# Editing a nanobody against the molybdopterin synthase sulfur carrier subunit

The target was the molybdopterin synthase sulfur carrier subunit from Dacini fruit flies, a protein that delivers sulfur during molybdenum cofactor synthesis.

Target sequence: MSCVAEDNLVEVKVLFFAKAREISGLSSTTFITEQHIHVSKLLNQICQKFAVDSIRDSCVIAINECYCDNLVNLQEGDEVAIIPAISGG

Starting nanobody: QVQLVESGGGLVQAGGSLKVSCAASGRASRINVMAWFRQAPGKEREFVSGIRKDGSTYYADSVKGRFTISRDNTKNTVSLQMDSLKPEDTAVYYCAADLNVPIGIYRSEVFDYWGQGTQVTVSS

Predicted structure:
């Protein structure tokens, strides 16, 4: 009977550090996405939208300065940091 | 989720005019950018024009000065007025939309939502 309901949309602030900032040309941007989202999907969306796919596999996400689990519950105004791993890391 | 439906395509003589429109439904009020892409037989889909919610407009060089994009945010519709049409404008015209403003809106892969397309044919 019931089907998977469409998730709520939230607006977060994406922060780009190091190589991600250089490639995107942005230090930050707003981003609308699903409230309940797997970290890997969120990273893929952001990298594709903001042209940082070339370093996606070396980046991690931090939300409000905390490392993320596999599934996250985003809130309006959350800060989502895109942090490339160090070279050679 | 957003659904897009194009209308207004057809057959027109070179030098003529045509207007295509795209209506968005669903969570359409959250759409930031709407755009038109086109695909001619045997060619890759290419950017034509885009418009942001704030009214900022973008045009491919090949259509600049001939095409005019406009948007009604209350009806969540976008229109493309195409003047001085040439046979090389013949293509399926696709409406695309995204909730965000992606970098490189000329790249079709950055848009999450697509219509089914409307055929525009310009005879010589």
């Amino acid at each position: 009977m019931s089907c998977v309901a469409e998730d709520n949309l939230v607006e977060v602030k994406v922060l780009f550090f190091a190589k991600a900032r250089e490639i995107s040309g942005l230090s930050s941007t707003t981003f609308i996405t699903e409230q309940h989202i797997h970290v890997s999907k969120l990273l893929n969306q952001i990298c594709q939208k903001f042209a940082v796919d070339s370093i996606r596999d070396s980046c991690v996400i931090a939300i409000n300065e905390c490392y993320c689990d596999n599934l996250v519950n985003l809130q309006e105004g959350d800060e989502v940091a895109i942090i490339p791993a160090i070279s050679g890391g | 989720q957003v659904q897009l439906v194009e209308s207004g395509g057809g057959l027109v003589q070179a030098g003529g005019s045509l207007k295509v429109s795209c209506a968005a439904s669903g969570r359409a009020s959250r759409i930031n950018v709407m755009a038109w892409f086109r695909q001619a037989p045997g060619k890759e889909r290419e950017f034509v024009s885009g418009i942001r919610k704030d009214g900022s407009t973008y045009y491919a060089d090949s259509v600049k000065g001939r095409f005019t994009i406009s948007r009604d945010n209350t009806k969540n519709t976008v229109s493309l007025q195409m003047d001085s049409l040439k046979p090389e404008d013949t293509a399926v015209y696709y409406c695309a939309a995204d909730l965000n403003v992606p970098i490189g809106i000329y790249r079709s892969e950055v848009f999450d939502y697509w219509g089914q397309g409307t055929q525009v044919t310009v005879s010589s």

The site comprised helical residues (Ser24, Gln48, Lys49, Phe50), strand residues (Leu9, Thr30, Phe31, Ile32) and loop residues (Glu6, Asp7, Asn8, Ala51). Numbering ran sequentially along each chain and followed no antibody scheme. All structures and binding changes were computational predictions, not observations. Each step was compared with the parent sequence, the best design up to then.

## Step 1

With alanine in place of Arg27 (CDR1), isoleucine in place of Asn100 and phenylalanine in place of Ile103 (both CDR3), the predicted result was a large loss of binding. No reliable complex emerged. Arg27 had formed a salt bridge with target Glu6, and Asn100 had hydrogen-bonded to target Ile32's backbone; neither replacement side chain could do likewise. Ile103 had rested against target Ser24, Leu26, Phe50 and Ala51.

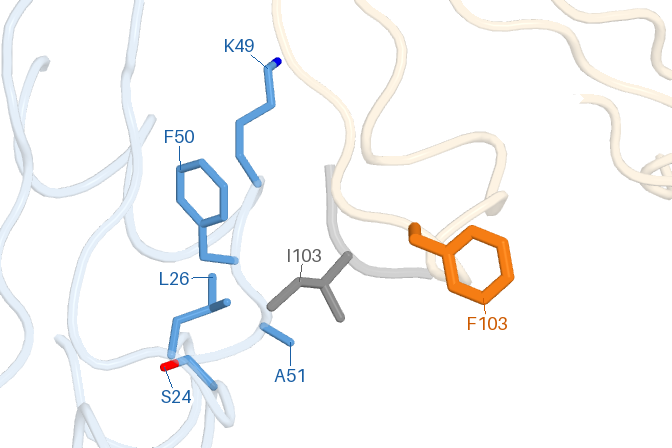
Phenylalanine in place of Ile103, overlaid on the parent's pose, with the old side chain gray, the new orange, and target Ser24, Leu26, Lys49, Phe50 and Ala51 blue. In every panel, a dashed line is a polar contact in that particular model; the text counts only contacts that most of the models share.

## Step 2

CDR3 received histidine in place of Gly104 and glutamate in place of Tyr106. Predicted affinity improved, and this became the parent sequence. Neither original residue had steadily touched the target. His104 now grazed target Ala51, Glu106 stayed free, and binder Arg107 lost its hydrogen bond to target Gln48's backbone. These contacts did not explain the gain.

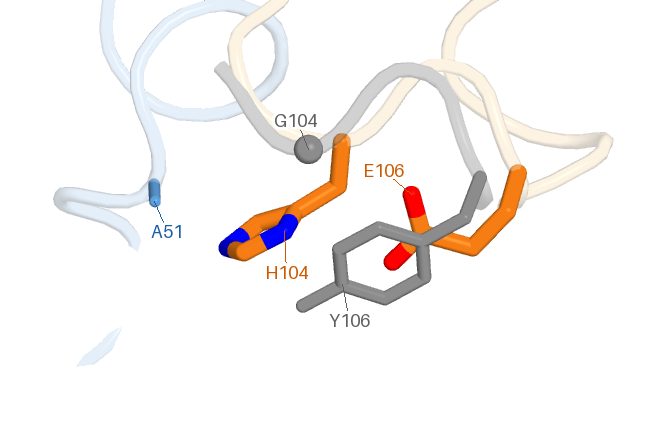
Histidine 104 and glutamate 106, with target Ala51.

## Step 3

The CDR3 variant with alanine in place of Asp98, serine in place of Val110 and tryptophan in place of Asp112 was expected to bind far more weakly. It could not be placed dependably. Both aspartates had formed salt bridges with target Lys49, while Val110's backbone hydrogen-bonded to it. Removing the lysine's negative partners probably contributed.

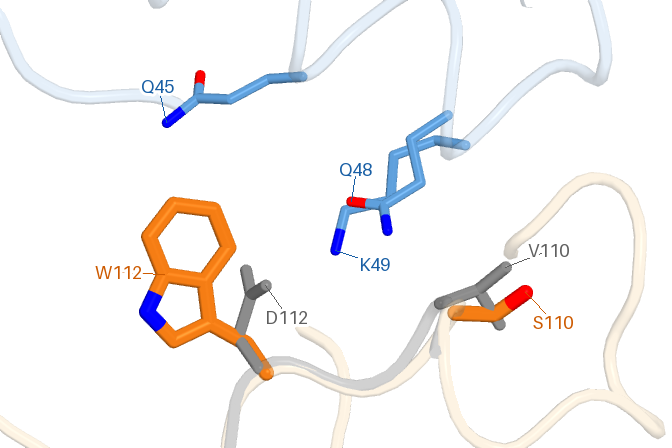
Tryptophan 112 and serine 110 on the parent's pose, with target Gln45, Gln48 and Lys49.

## Step 4

Putting glycine in place of Ile103 and alanine in place of His104 brought a steep predicted loss of binding. The binding mode became uncertain. Ile103 had covered target Ser24, Phe50 and Ala51 and shared a backbone hydrogen bond with target Lys49. Glycine offered no side chain and more flexibility, which likely mattered more than losing the marginal histidine contact.

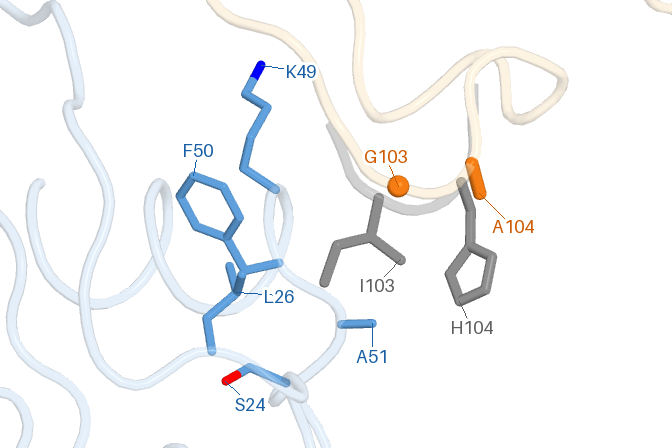
Glycine 103 and alanine 104, with target Ser24, Lys49, Phe50 and Ala51.

## Step 5

CDR3 took arginine in place of Leu99 and phenylalanine in place of both Asn100 and Ile103. Computed affinity worsened sharply. No convincing arrangement was found. Leu99 had lain against target Leu9 and Ile32, a nonpolar surface presumably ill suited to a charge, and phenylalanine could not supply Asn100's side-chain hydrogen bond.

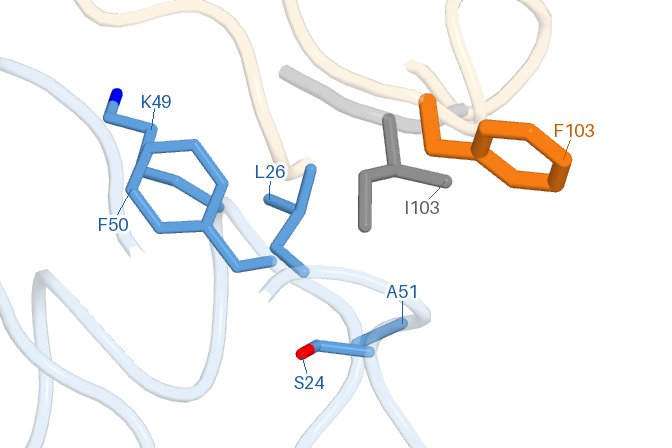
Phenylalanine 103 on the parent's pose, with target Ser24, Lys49 and Phe50.

## Step 6

The CDR3 variant with tyrosine in place of Glu109 and glutamine in place of Asp112 was predicted to bind much more weakly. Tyr109 leaned against target Gln48, replacing a backbone hydrogen bond. Gln112 left target Lys49, and Asp98 lost close packing there, although Asn100 gained some. Neutral glutamine's inability to form the salt bridge was a plausible cause.

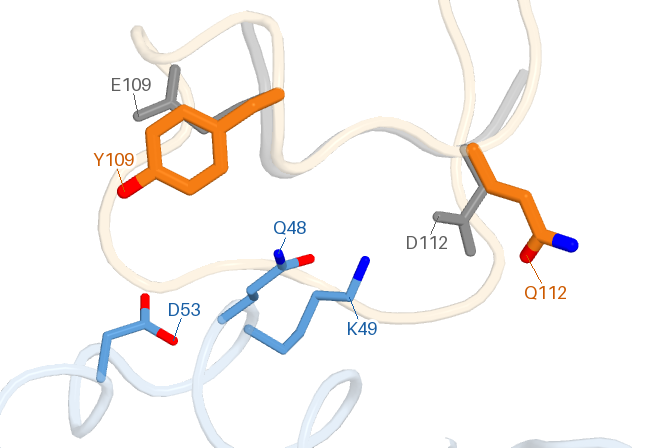
Tyrosine 109 and glutamine 112, with target Gln48, Lys49 and Asp53.

## Step 7

With threonine in place of Ile103 and proline in place of Val110, modelled binding was essentially unchanged, and the parent sequence stayed. Thr103 lost target Ser24 but still met Phe50 and Ala51. Both positions kept their backbone hydrogen bonds to target Lys49, which may explain why different side chains were tolerated.

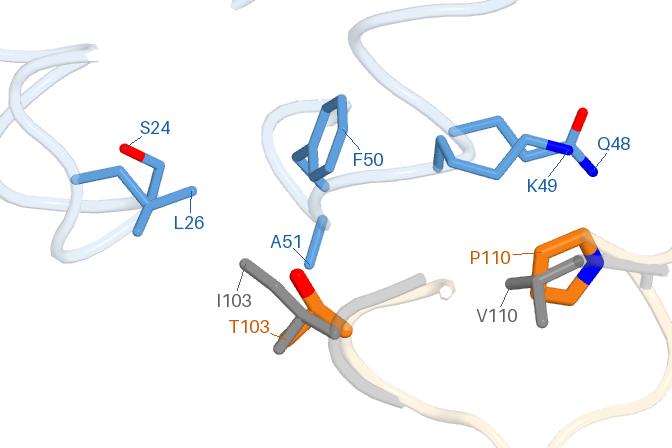
Threonine 103 and proline 110, with target Gln48, Lys49, Phe50 and Ala51.

## Step 8

The edits were tyrosine in place of Arg30 and glycine in place of Asn32 (both CDR1), and leucine in place of Ile103. Predicted affinity rose, and all were carried forward. Tyr30 kept arginine's contact with target Leu9 but not Ile32, while binder position 32 stayed uninvolved. Leu103 retained target Ser24, Phe50 and the Lys49 backbone bond, losing Ala51. A better nonpolar fit was possible, but the contacts revealed no clear cause.

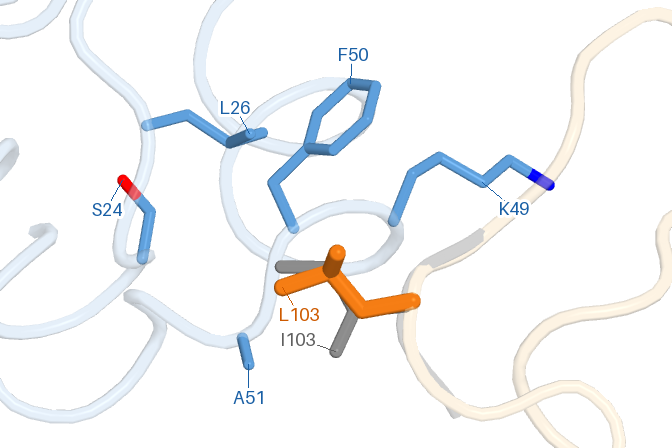
Leucine 103, with target Ser24, Lys49, Phe50 and Ala51.

## Step 9

The variant with histidine in place of Arg27, glutamate in place of Asp98 and tyrosine in place of Asn100 was expected to bind far less well. Its position was unresolved. Histidine, shorter and mostly neutral, probably could not replace arginine's bonds to target Glu6 and Asp7. Glutamate kept the charge facing target Lys49 but altered its reach, and tyrosine removed the amide bonded to target Ile32.

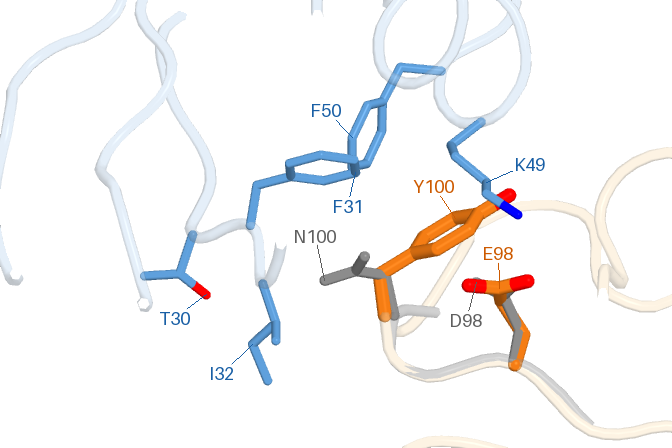
Tyrosine 100 and glutamate 98 on the parent's pose, with target Phe31, Ile32 and Lys49.

## Step 10

Isoleucine in place of Val33 (CDR1) and threonine in place of Ser56 (CDR2) left predicted binding about the same and were not retained. Each added a carbon at a position with no steady target contact before or after.

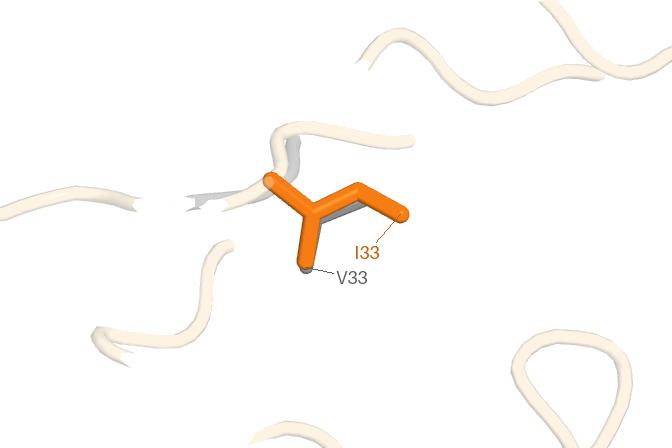
Isoleucine 33, with no target residue near enough to draw.

## Step 11

CDR3 received leucine in place of Val101 and tyrosine in place of Leu103. Modelled affinity fell steeply. No trustworthy complex formed. Val101 had only brushed target Phe50, whereas Leu103 had sat against it and Ser24. An aromatic ring may have been too bulky there, though it was never tested alone.

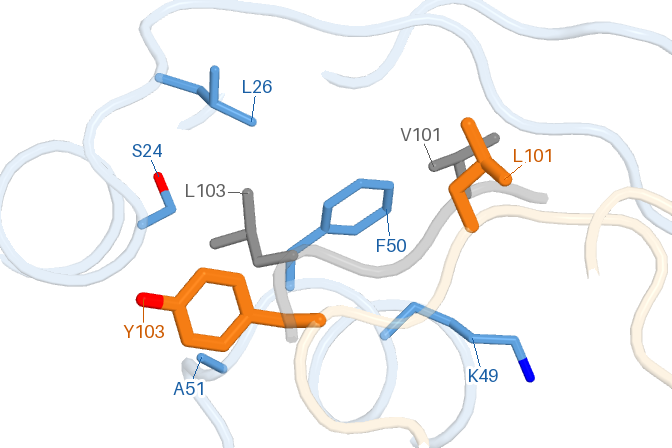
Tyrosine 103 and leucine 101, with target Ser24, Lys49 and Phe50.

## Step 12

The variant with lysine in place of Arg27, arginine in place of Tyr30 and serine in place of Asn100 was predicted to bind much more weakly. Lys27 kept target Asp7 and Leu9 but, despite its charge, lost the Glu6 salt bridge. Ser100 kept the bond to target Ile32's backbone but no longer nestled against that residue. Arg30's renewed Ile32 contact evidently did not compensate.

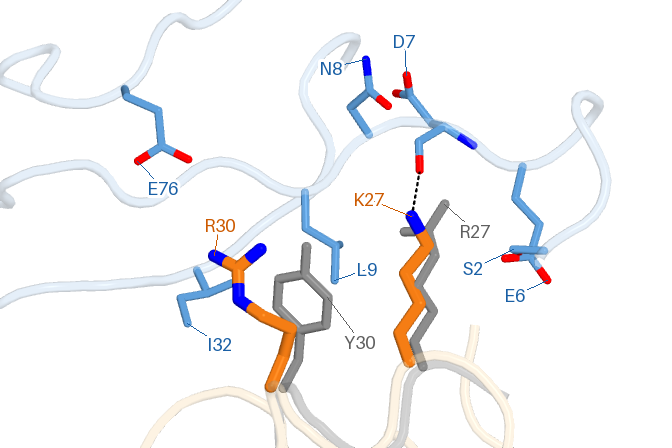
Lysine 27 and arginine 30, with target Glu6, Asp7, Leu9 and Ile32.

## Step 13

With phenylalanine in place of Tyr30, leucine in place of Val101 and serine in place of Asp112, the computed result was a large loss of binding. Phe30 met target Ile32 instead of Leu9, and Leu101 remained marginal. Ser112 offered target Lys49 only a hydrogen bond, while Arg27 lost its bonds to target Glu6 and Asp7. Weaker charge pairing in both regions was a likely reason.

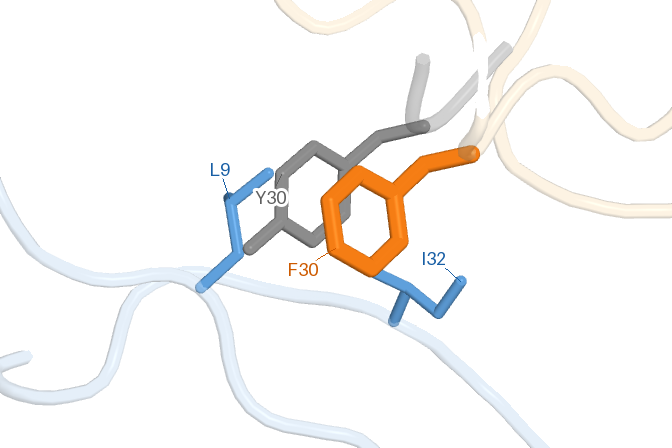
Phenylalanine 30, with target Leu9 and Ile32.

## Step 14

The edits were alanine in place of Tyr30 and serine in place of Leu99. Predicted affinity dropped greatly. No credible binding mode remained. Both original residues had covered target Leu9, and Leu99 also Ile32; the small replacements presumably left this nonpolar patch exposed.

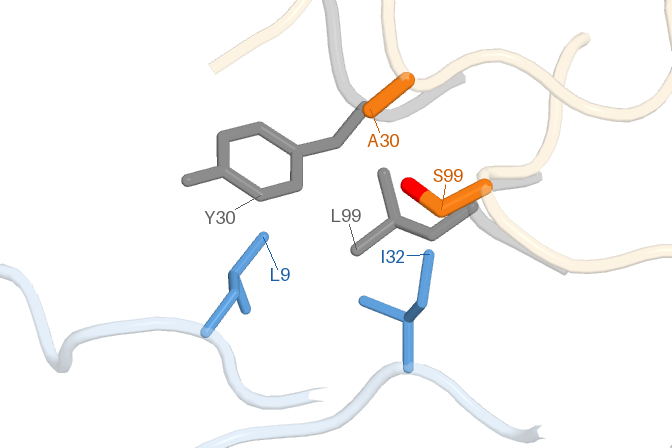
Serine 99 and alanine 30, with target Leu9 and Ile32.

## Step 15

The CDR3 variant with glycine in place of Asp98, arginine in place of Pro102 and phenylalanine in place of Leu103 was expected to bind far more weakly. It could not be positioned reliably. Asp98 and Pro102 had both touched target Lys49, so removing a negative charge and adding a positive one probably disfavored that lysine. The ring may also have crowded target Phe50.

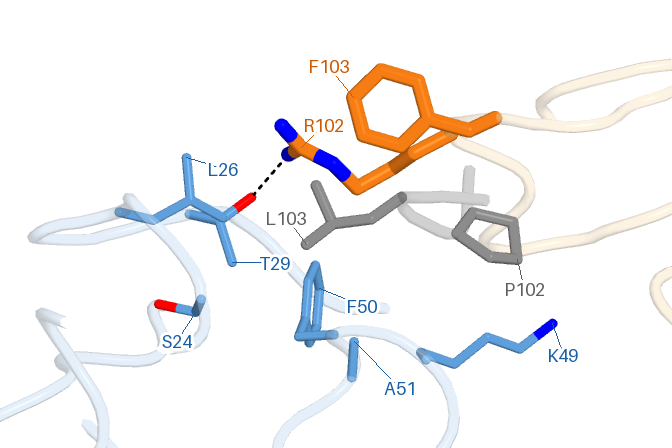
Arginine 102 and phenylalanine 103 on the parent's pose, with target Ser24, Lys49 and Phe50.

## Step 16

Isoleucine in place of Val33, with aspartate in place of Glu109 and tyrosine in place of Phe111 in CDR3, improved predicted binding and gave a new parent sequence. Ile33 stayed clear of the target, and Asp109 preserved the backbone hydrogen bond to target Gln48. Tyr111 newly skimmed target Lys49, which Pro102 left. These small shifts did not account for the gain.

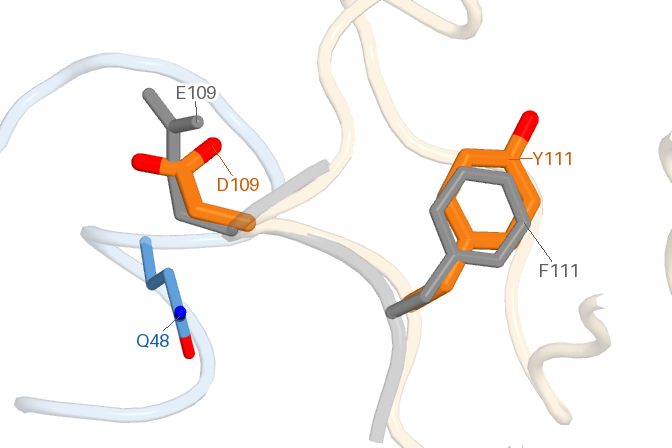
Aspartate 109 and tyrosine 111, with target Gln48.

## Step 17

CDR3 took isoleucine in place of Leu99 and alanine in place of Asp112. Computed affinity worsened. Ile99 kept target Ile32 but lost Leu9, and Tyr30 lost a contact it had by then made with Ile32. Ala112 gave up the salt bridge to target Lys49, apparently a greater cost than new Asn100 and Pro102 contacts there could offset.

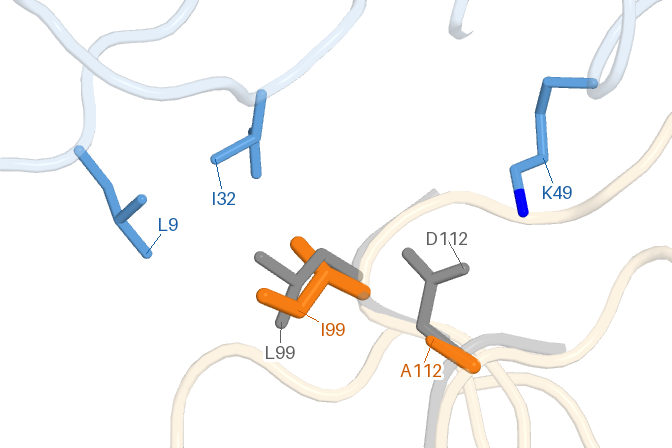
Isoleucine 99 and alanine 112, with target Leu9, Ile32 and Lys49.

## The resulting design

The best design combined the edits of steps 2, 8 and 16. It had a confidently modelled interface and was predicted to bind far better than the start.

Final sequence: QVQLVESGGGLVQAGGSLKVSCAASGRASYIGIMAWFRQAPGKEREFVSGIRKDGSTYYADSVKGRFTISRDNTKNTVSLQMDSLKPEDTAVYYCAADLNVPLHIERSDVYDYWGQGTQVTVSS

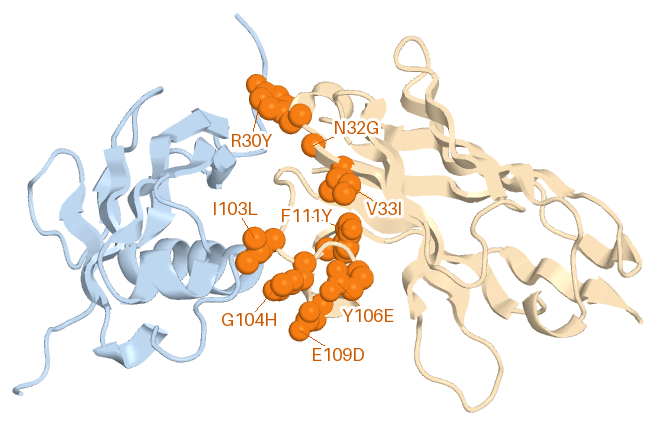
The final complex, with the target pale blue, the binder pale orange and side chains differing from the start as orange spheres.

## What the predictions favored

Because edits came in groups, individual preferences remained inferences. The predictions favored aspartates at binder positions 98 and 112 around target Lys49; every variant replacing either fared worse. They also favored Arg27 for target Glu6 and Asp7, Leu99 and Tyr30 over target Leu9 and Ile32, and Asn100 beside target Phe31, bonded to Ile32's backbone.

Position 103, against target Ser24 and Phe50, suited a medium-sized side chain such as leucine or isoleucine, with threonine tolerated. Backbone hydrogen bonds from positions 103 and 110 to target Lys49, and from 109 to Gln48, completed the interface. The predictions argued against removing acidic residues or adding positive charge near Lys49, small or charged residues at 99, and glycine or aromatic rings at 103.